# Antibody contacts on a TPM domain-containing protein

This site on a TPM domain-containing protein poses a mixed chemical problem. Nonpolar side chains lie among arginines, aspartates and exposed backbone, so a binder has to cover greasy surface while finding partners for the polar groups it takes away from water.

Target sequence: MPARCVAIAPLLLAACSLQSAATPVAQRPDGPVLDEADVFAPEAEAALDQDLTEYWRTSGVALVVFTDASLGGESIEHVANETFNEWGIGDETTKCGLLVLVAPAERTVRIEVGLGLEGDVSDVRAKRIIENAMIPLYRAGDIAGGTLAGVEELKRAAPNPPQCREGAPRDPA

Starting antibody Fv: VH: QVQLVQSGAEVKKPGASVKVSCKAFGYTFDDDVIHWVRQAPGQGLEWVGWIIIEIGLTRYAQKFQGRVTMTRDTSISTAYMELSRLRSDDTAVYYCARTGENFYGYLASWGQGTMVTVSS VL: DIQMTQSPSSVSASVGDRVTIACQASQYIINFLNWYQQRPGKAPQLLIYKASTLHSGVPSRFSGSGSGTDFTLTINSLQPEDFATYYCQQGFNYSRTFGGGTKLEIK

Backbone model:
Amino acid sequence: MPARCVAIAPLLLAACSLQSAATPVAQRPDGPVLDEADVFAPEAEAALDQDLTEYWRTSGVALVVFTDASLGGESIEHVANETFNEWGIGDETTKCGLLVLVAPAERTVRIEVGLGLEGDVSDVRAKRIIENAMIPLYRAGDIAGGTLAGVEELKRAAPNPPQCREGAPRDPA
Amino acid sequence: QVQLVQSGAEVKKPGASVKVSCKAFGYTFDDDVIHWVRQAPGQGLEWVGWIIIEIGLTRYAQKFQGRVTMTRDTSISTAYMELSRLRSDDTAVYYCARTGENFYGYLASWGQGTMVTVSS
Amino acid sequence: DIQMTQSPSSVSASVGDRVTIACQASQYIINFLNWYQQRPGKAPQLLIYKASTLHSGVPSRFSGSGSGTDFTLTINSLQPEDFATYYCQQGFNYSRTFGGGTKLEIK
Repeated sequence: MPARCVAIAPLLLAACSLQSAATPVAQRPDGPVLDEADVFAPEAEAALDQDLTEYWRTSGVALVVFTDASLGGESIEHVANETFNEWGIGDETTKCGLLVLVAPAERTVRIEVGLGLEGDVSDVRAKRIIENAMIPLYRAGDIAGGTLAGVEELKRAAPNPPQCREGAPRDPA
Repeated sequence: QVQLVQSGAEVKKPGASVKVSCKAFGYTFDDDVIHWVRQAPGQGLEWVGWIIIEIGLTRYAQKFQGRVTMTRDTSISTAYMELSRLRSDDTAVYYCARTGENFYGYLASWGQGTMVTVSS
Repeated sequence: DIQMTQSPSSVSASVGDRVTIACQASQYIINFLNWYQQRPGKAPQLLIYKASTLHSGVPSRFSGSGSGTDFTLTINSLQPEDFATYYCQQGFNYSRTFGGGTKLEIK
């Protein structure tokens, strides 16, 4: 939270810091997209949901997109880590999960990478995806477009990682 | 210190094209997004579109799609808006504006405006 | 497209009055709502961004409030230089849609 309560009294500063019981992790969604910030038009949200479901089915990679209306004064690193773990993103065995957390009100984005994908999506690569593919579109006010661009770069980084295939669902009839 | 200076007024006939320039001073042009906004006489502000200077990517309001082209020349820190197949209801002041370094989508600095008059 | 509806379209007021201008978005835009002042013959100038944050140099008699879809600009103790047209603008998505404007006239 940009709680700049330094203006007047030590007690006000203490009150601002006391905002701070850990914000409950948002309810796990049924599908790979939770758009609490209403970043996507309904048709775009549905298309992304289908795309990420197909990516999971074919690659075994669980890529989740979460747009958060408010981080509640917590750092995005903290919220992303807690959400990733609480939702159990990625197969328990392969650990092939990715979380894209977008917080439009706080002007920040985070990619959380599961242990099974650290070789495909390194910290350096995740940072480059954010800076080169996502941020320019966010600056232009195209938060949906920037998020989609980041998703496409992540899929390109891990198109069909062999270590993740056992986490994919069996081909349904 | 930040300043956007636009080209001078234009008088055009219906069916013609107009190209308005917007030269930037006092900041790093290459990292910016330039918006174009028009205002018909006595009317409100109407967003035309934007261009991301670094990569040249554009987005236009649906009403201008197919008639507007936004470009830039980074070597002279200049953005351009070209509007084709002009109609009399395209008569307006055309402003360029920049977002500056912000995520809030506000237009921090505005050019002085360029009057484009379309008359037969 | 996110439509922005301003009301009223015009208001007459006297110096010293308090004026309130409303802006409504057709969808949830969090706090990505910006206000501009346009004096006759001039380019618009940023007044308030992020719903309630005053731009540098803007007098404290201006204030903004609201979130979600409903936003308000308030001018306390109206001054002669405040007679202008005011626009809201959403900065939430790629299209920077403006409200229709509110012309503030001296009574």

All structures here are computed, and every effect on binding is a prediction drawn from them, not a measurement. Numbering runs sequentially along each chain, without an antibody scheme. Binder residues are marked VH or VL, and unmarked residues belong to the target. Each mutant is built on and compared with the incumbent, the best design so far.

## CDR-H2 and CDR-L3 along Pro136 to Asp142

The first substitution is VH isoleucine 52 to valine, at a residue resting on Pro136, Leu137 and Ala140. This mutant is predicted to bind less avidly than the incumbent. No reliable pose emerges, though losing a carbon plausibly leaves this nonpolar patch less well covered.

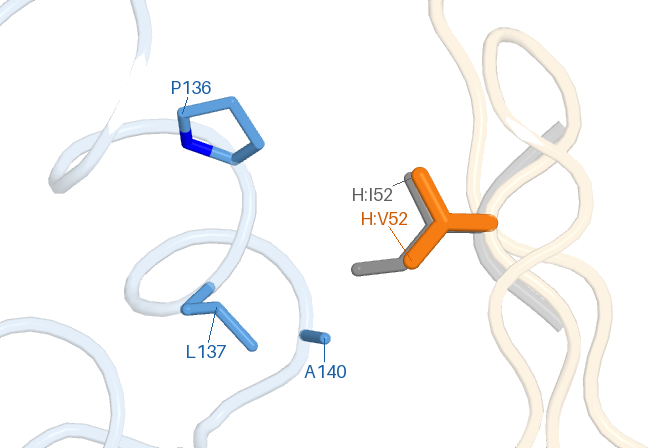
VH isoleucine 52 to valine, overlaid on the earlier pose, with the old side chain gray, the new one orange, and target Pro136, Leu137 and Ala140 blue. These views use one predicted model apiece and draw its polar contacts as dashes; some don't hold up in repeat predictions, and the text doesn't count them.

VL asparagine 93 to histidine alters a residue that only grazes Gly141. Binding is predicted to be looser than the incumbent's. The mutant cannot be placed with confidence, and so faint an original contact does not explain the loss.

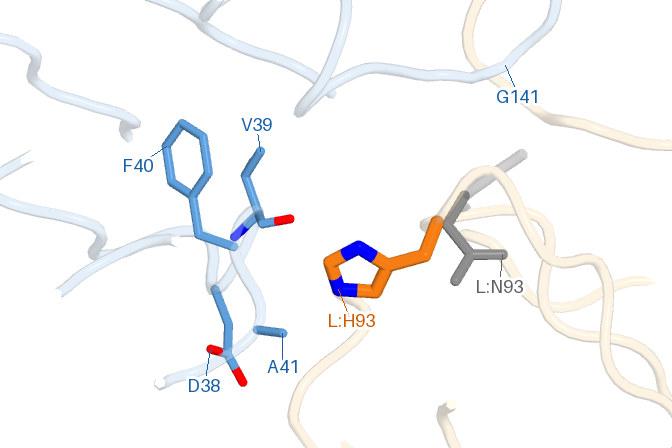
VL asparagine 93 to histidine, with target Asp38, Val39 and Gly141.

VL tyrosine 94 to serine replaces a residue that lies against Asp142 and shares a backbone-to-backbone hydrogen bond with Gly141. With serine installed, the Fv is expected to prove an inferior binder. Its pose is uncertain, but serine could make the same backbone bond, which points to the missing ring. The starting design remains the incumbent.

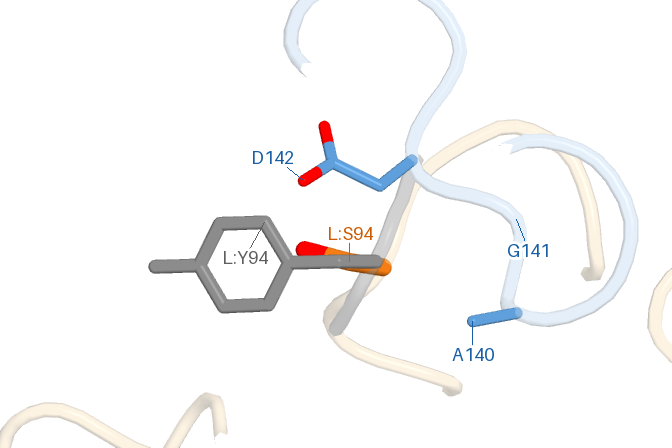
VL tyrosine 94 to serine, with target Ala140, Gly141 and Asp142.

## CDR-H3 and the VL loops around Arg107 and Arg139

The next mutant combines VH phenylalanine 103 to tryptophan, VH glycine 105 to threonine and VL arginine 96 to tryptophan. The phenylalanine leans on Arg107 and Arg139, and its backbone hydrogen-bonds to Arg107. The glycine brushes Arg107, while VL Arg96 bonds to the Ala140 backbone. Versus the incumbent, this mutant is predicted to bind better, and all three substitutions carry forward.

VH Trp103 now lies against Pro104, Arg107, Thr108, Tyr138 and Ile143 and hydrogen-bonds to the Tyr138 backbone. VH Thr105 meets Arg139, and VL Trp96 keeps the Ala140 bond while adding packing there. Elsewhere, VL Asn31 gains hydrogen bonds, and some packing is lost, including VH Leu57 on Leu137. Indole rings offer both broad surface and an NH donor, which may suit this site, but no single substitution can take the credit.

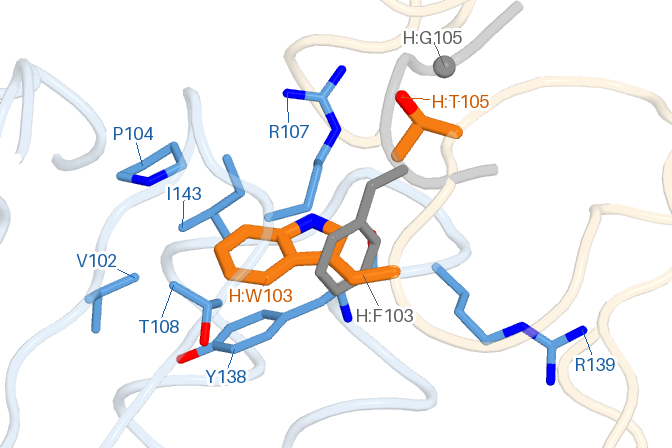
VH phenylalanine 103 to tryptophan and VH glycine 105 to threonine, with target Pro104, Arg107, Tyr138 and Arg139.

VH isoleucine 52 to valine returns alongside VH threonine 105 to tyrosine and VL asparagine 31 to glutamate. The isoleucine covers its nonpolar patch, the threonine touches Arg139, and the asparagine hydrogen-bonds to Arg107 and the Ala105 backbone. With these on the binder, predicted binding is sharply down against the incumbent, and no dependable pose results. Valine is already unfavorable alone; the two larger side chains may add crowding.

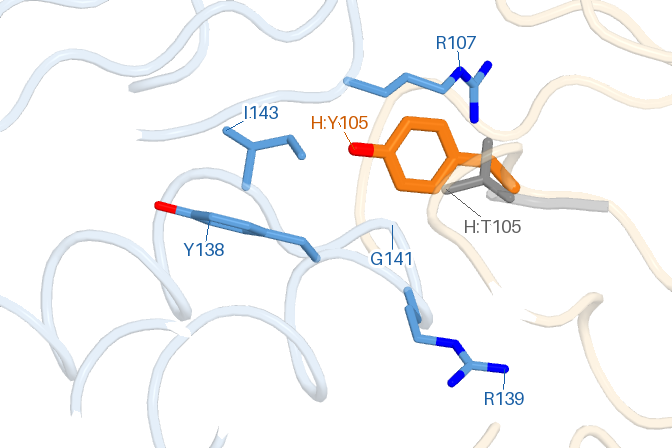
VH threonine 105 to tyrosine, with target Arg107, Tyr138 and Arg139.

Another mutant joins VH tryptophan 103 to phenylalanine, VL phenylalanine 32 to tryptophan and VL lysine 50 to glutamine. All three original residues touch Arg107, and both aromatics also reach Pro104 and Ile143. Computed affinity stands far below the incumbent's, with no trustworthy pose. Phenylalanine lacks the indole donor, and a larger ring may not fit at VL 32, but the effects cannot be separated.

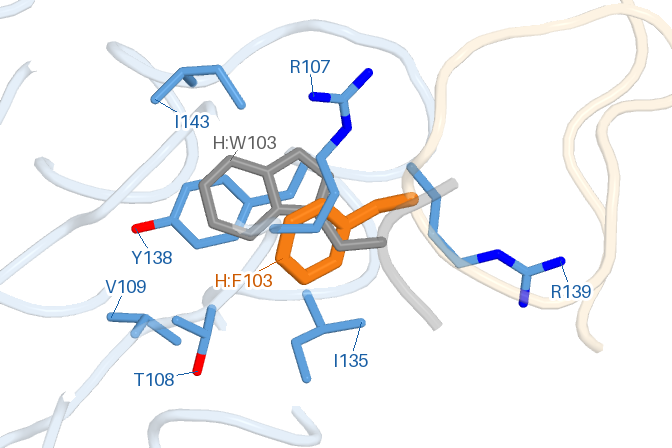
VH tryptophan 103 to phenylalanine, with target Arg107, Thr108, Tyr138 and Ile143.

VH asparagine 102 to glycine comes paired with VL asparagine 31 to aspartate. The VH asparagine skims Arg139, while the VL asparagine bonds to Arg107 and the Ala105 backbone. This mutant is expected to bind more avidly than the incumbent and replaces it.

VL Asp31 forms a salt bridge with Arg107, although the like charge of VL Lys50 now sits near that arginine too. VH Gly102 still only skims Arg139. The salt bridge is a plausible source of the gain, but glycine may also relax the loop. Glutamate at VL 31 belongs to an unfavorable combination above, so negative charge is no guarantee.

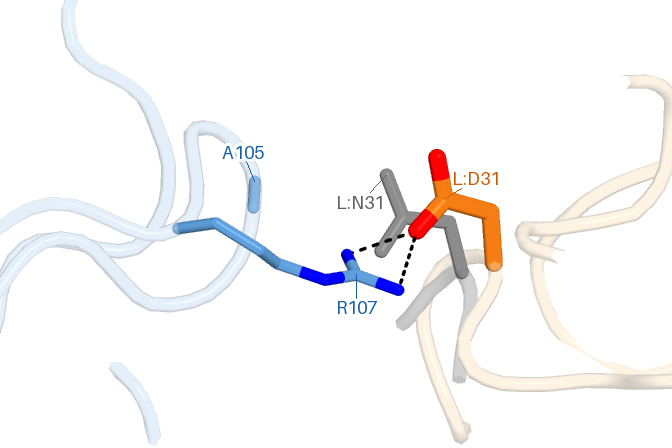
VL asparagine 31 to aspartate, with target Ala105 and Arg107.

Next come VH tryptophan 103 to tyrosine and VL isoleucine 30 to tyrosine. The tryptophan nestles among Pro104, Arg107, Thr108, Tyr138 and Ile143, and the isoleucine rests on Pro104 and Ala105. The pair is predicted to bind far more loosely than the incumbent. VH Tyr103 contacts Arg107 and Ile135 but lacks the Tyr138 bond. VL Tyr30 touches Ala37, Ala69 and Ala105 and bonds to the Ala37 backbone, apparently without making up for the lost tryptophan contacts.

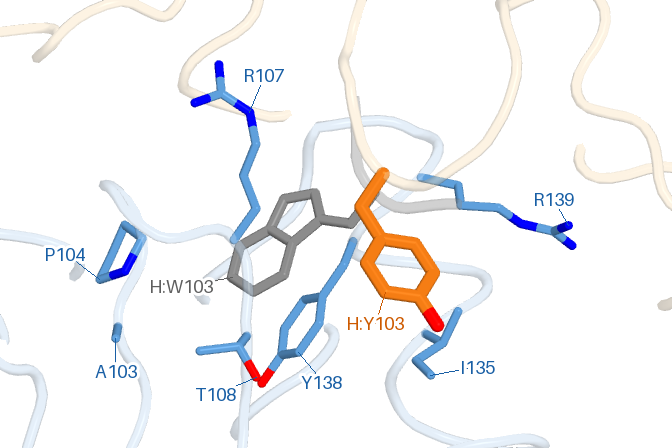
VH tryptophan 103 to tyrosine, with target Pro104, Arg107, Ile135 and Tyr138.

VH threonine 99 to arginine and VH tyrosine 104 to arginine change, respectively, a hydrogen-bond partner of Arg139 and a ring lying on Arg107. With both installed, the Fv is predicted to be an inferior binder. VH Arg99 presses against the similarly charged Arg139, which VH Arg104 hardly reaches. Backbone bonds from VH Asp31 and VH Gly100 to Arg139 disappear. Repulsion and lost packing probably both contribute.

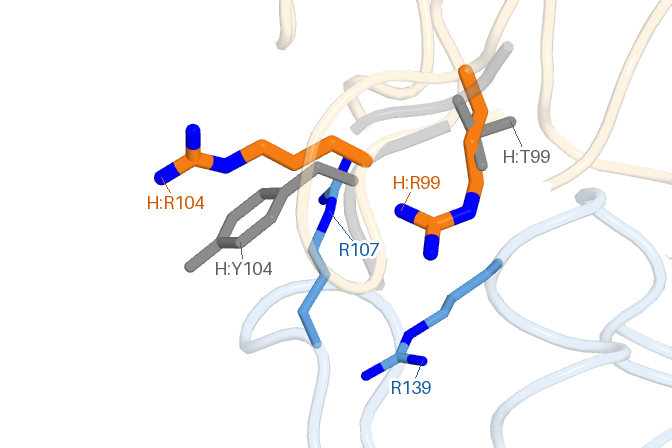
VH threonine 99 to arginine and VH tyrosine 104 to arginine, with target Arg107 and Arg139.

VH tryptophan 103 to aspartate changes only the residue that spans Pro104, Arg107, Thr108, Tyr138 and Ile143. Versus the incumbent, modeled binding is much worse. The aspartate scarcely reaches Arg107, and VH Thr99 and VH Gly100 lose their bonds to Arg139. This suggests that the indole both covers the target and steadies CDR-H3, jobs a small acid cannot do even near an arginine.

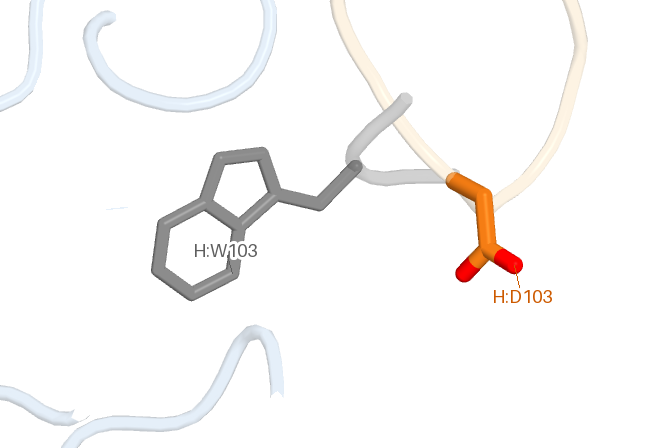
VH tryptophan 103 to aspartate, with the earlier binder overlaid on the new pose.

## The Leu137 and Pro104 surfaces

VH leucine 57 to isoleucine reshapes a side chain in marginal contact with Leu137. With isoleucine on the binder, predicted binding is up, and this mutant becomes the incumbent. VH Ile57 settles against Leu137, and the VH Trp103 backbone gains a hydrogen bond to Arg107. The two side chains are isomers, so the gain probably reflects branching that fits better.

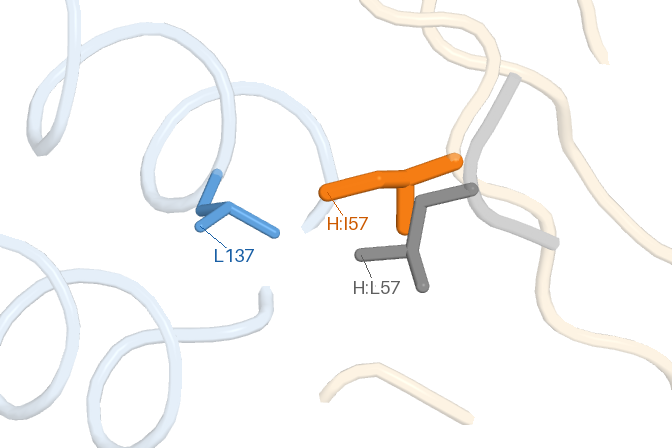
VH leucine 57 to isoleucine, with target Leu137.

VL phenylalanine 32 to leucine replaces a ring seated on Pro104 and Arg107. Predicted affinity stands far below the incumbent's. No convincing pose is available, but a flat aromatic face likely suits the proline ring and arginine side chain better than leucine does.

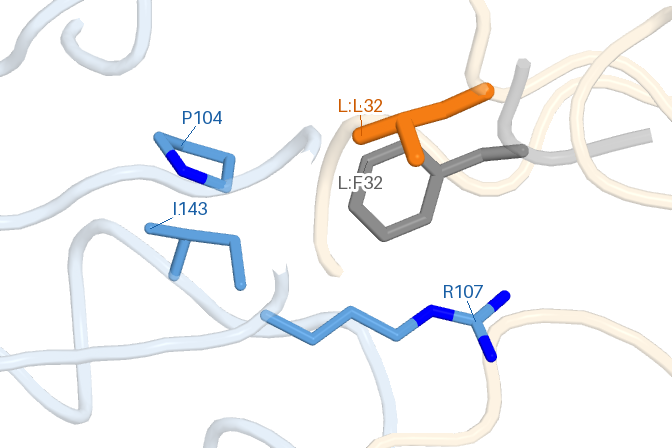
VL phenylalanine 32 to leucine, with target Pro104, Arg107 and Ile143.

## Around Asp142

VH aspartate 32 to tyrosine accompanies VH arginine 59 to histidine. The aspartate grazes Arg139, and the arginine forms a salt bridge with Asp142. This mutant is predicted to bind less avidly than the incumbent. VH Tyr32 remains peripheral, VH His59 has no stable contact, and the VH Ile57 packing and VH Thr99 bond are lost. Histidine is shorter and mostly neutral, making the broken salt bridge a likely, though not isolated, cause.

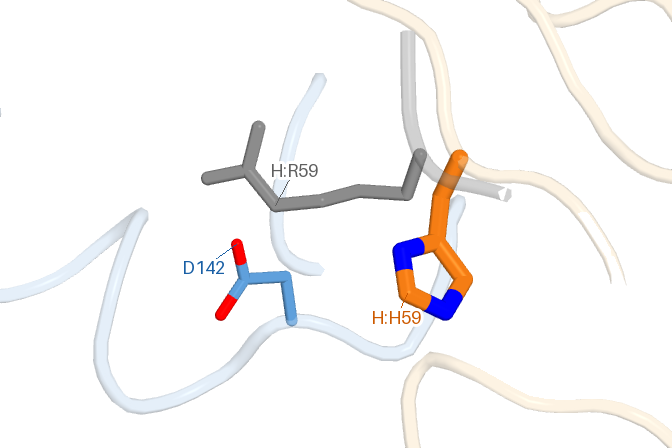
VH arginine 59 to histidine, with target Asp142.

VH arginine 59 to phenylalanine is combined with VH glycine 102 to threonine and VL asparagine 93 to valine. In the incumbent, the arginine pairs with Asp142, the glycine backbone now bonds to Arg139, and the asparagine brushes Ala140 and Gly141. The prediction is for looser binding, so the incumbent stays.

VL Val93 gains packing against Val39, but VH Phe59 finds no lasting partner, VH Thr102 only grazes Arg139, and VH Trp103 loses its Tyr138 bond. The lost polar contacts probably outweigh the added packing.

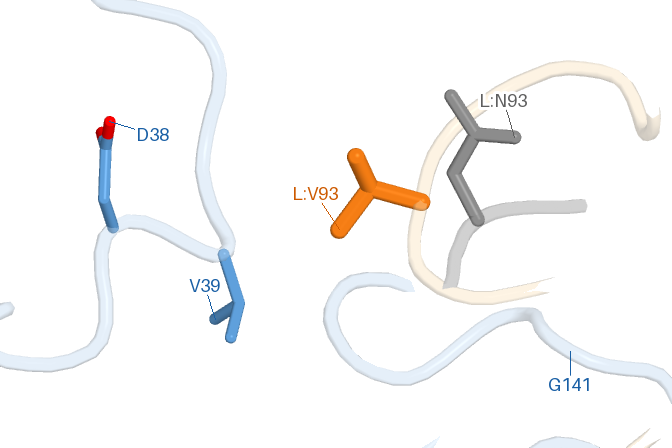
VL asparagine 93 to valine, with target Asp38, Val39 and Gly141.

## The whole interface

The best design carries VH Ile57, VH Gly102, VH Trp103, VH Thr105, VL Asp31 and VL Trp96, and is predicted to bind far better than the start, with a confidently modeled interface.

Final sequence: VH: QVQLVQSGAEVKKPGASVKVSCKAFGYTFDDDVIHWVRQAPGQGLEWVGWIIIEIGITRYAQKFQGRVTMTRDTSISTAYMELSRLRSDDTAVYYCARTGEGWYTYLASWGQGTMVTVSS VL: DIQMTQSPSSVSASVGDRVTIACQASQYIIDFLNWYQQRPGKAPQLLIYKASTLHSGVPSRFSGSGSGTDFTLTINSLQPEDFATYYCQQGFNYSWTFGGGTKLEIK

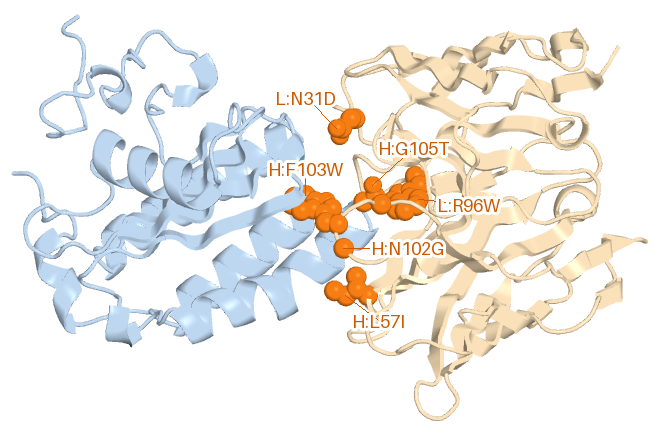
The final complex, with the target pale blue, the binder pale orange, and side chains that differ from the start as orange spheres.

The predictions favor aromatic cover around Pro104 and Arg107, specifically tryptophan at VH 103 and phenylalanine at VL 32. They also favor isoleucines at VH 52 and VH 57 against Leu137, tyrosine at VL 94 over Asp142, and asparagine over histidine at VL 93. On evidence from combined substitutions only, they support aspartate at VL 31 opposite Arg107, arginine at VH 59 opposite Asp142, tryptophan at VL 96 on Ala140, and small CDR-H3 residues that offer Arg139 hydrogen bonds.

The same predictions argue against shrinking the contacting aromatics, adding positive charge beside Arg139, or trading the Asp142 salt bridge for a neutral ring.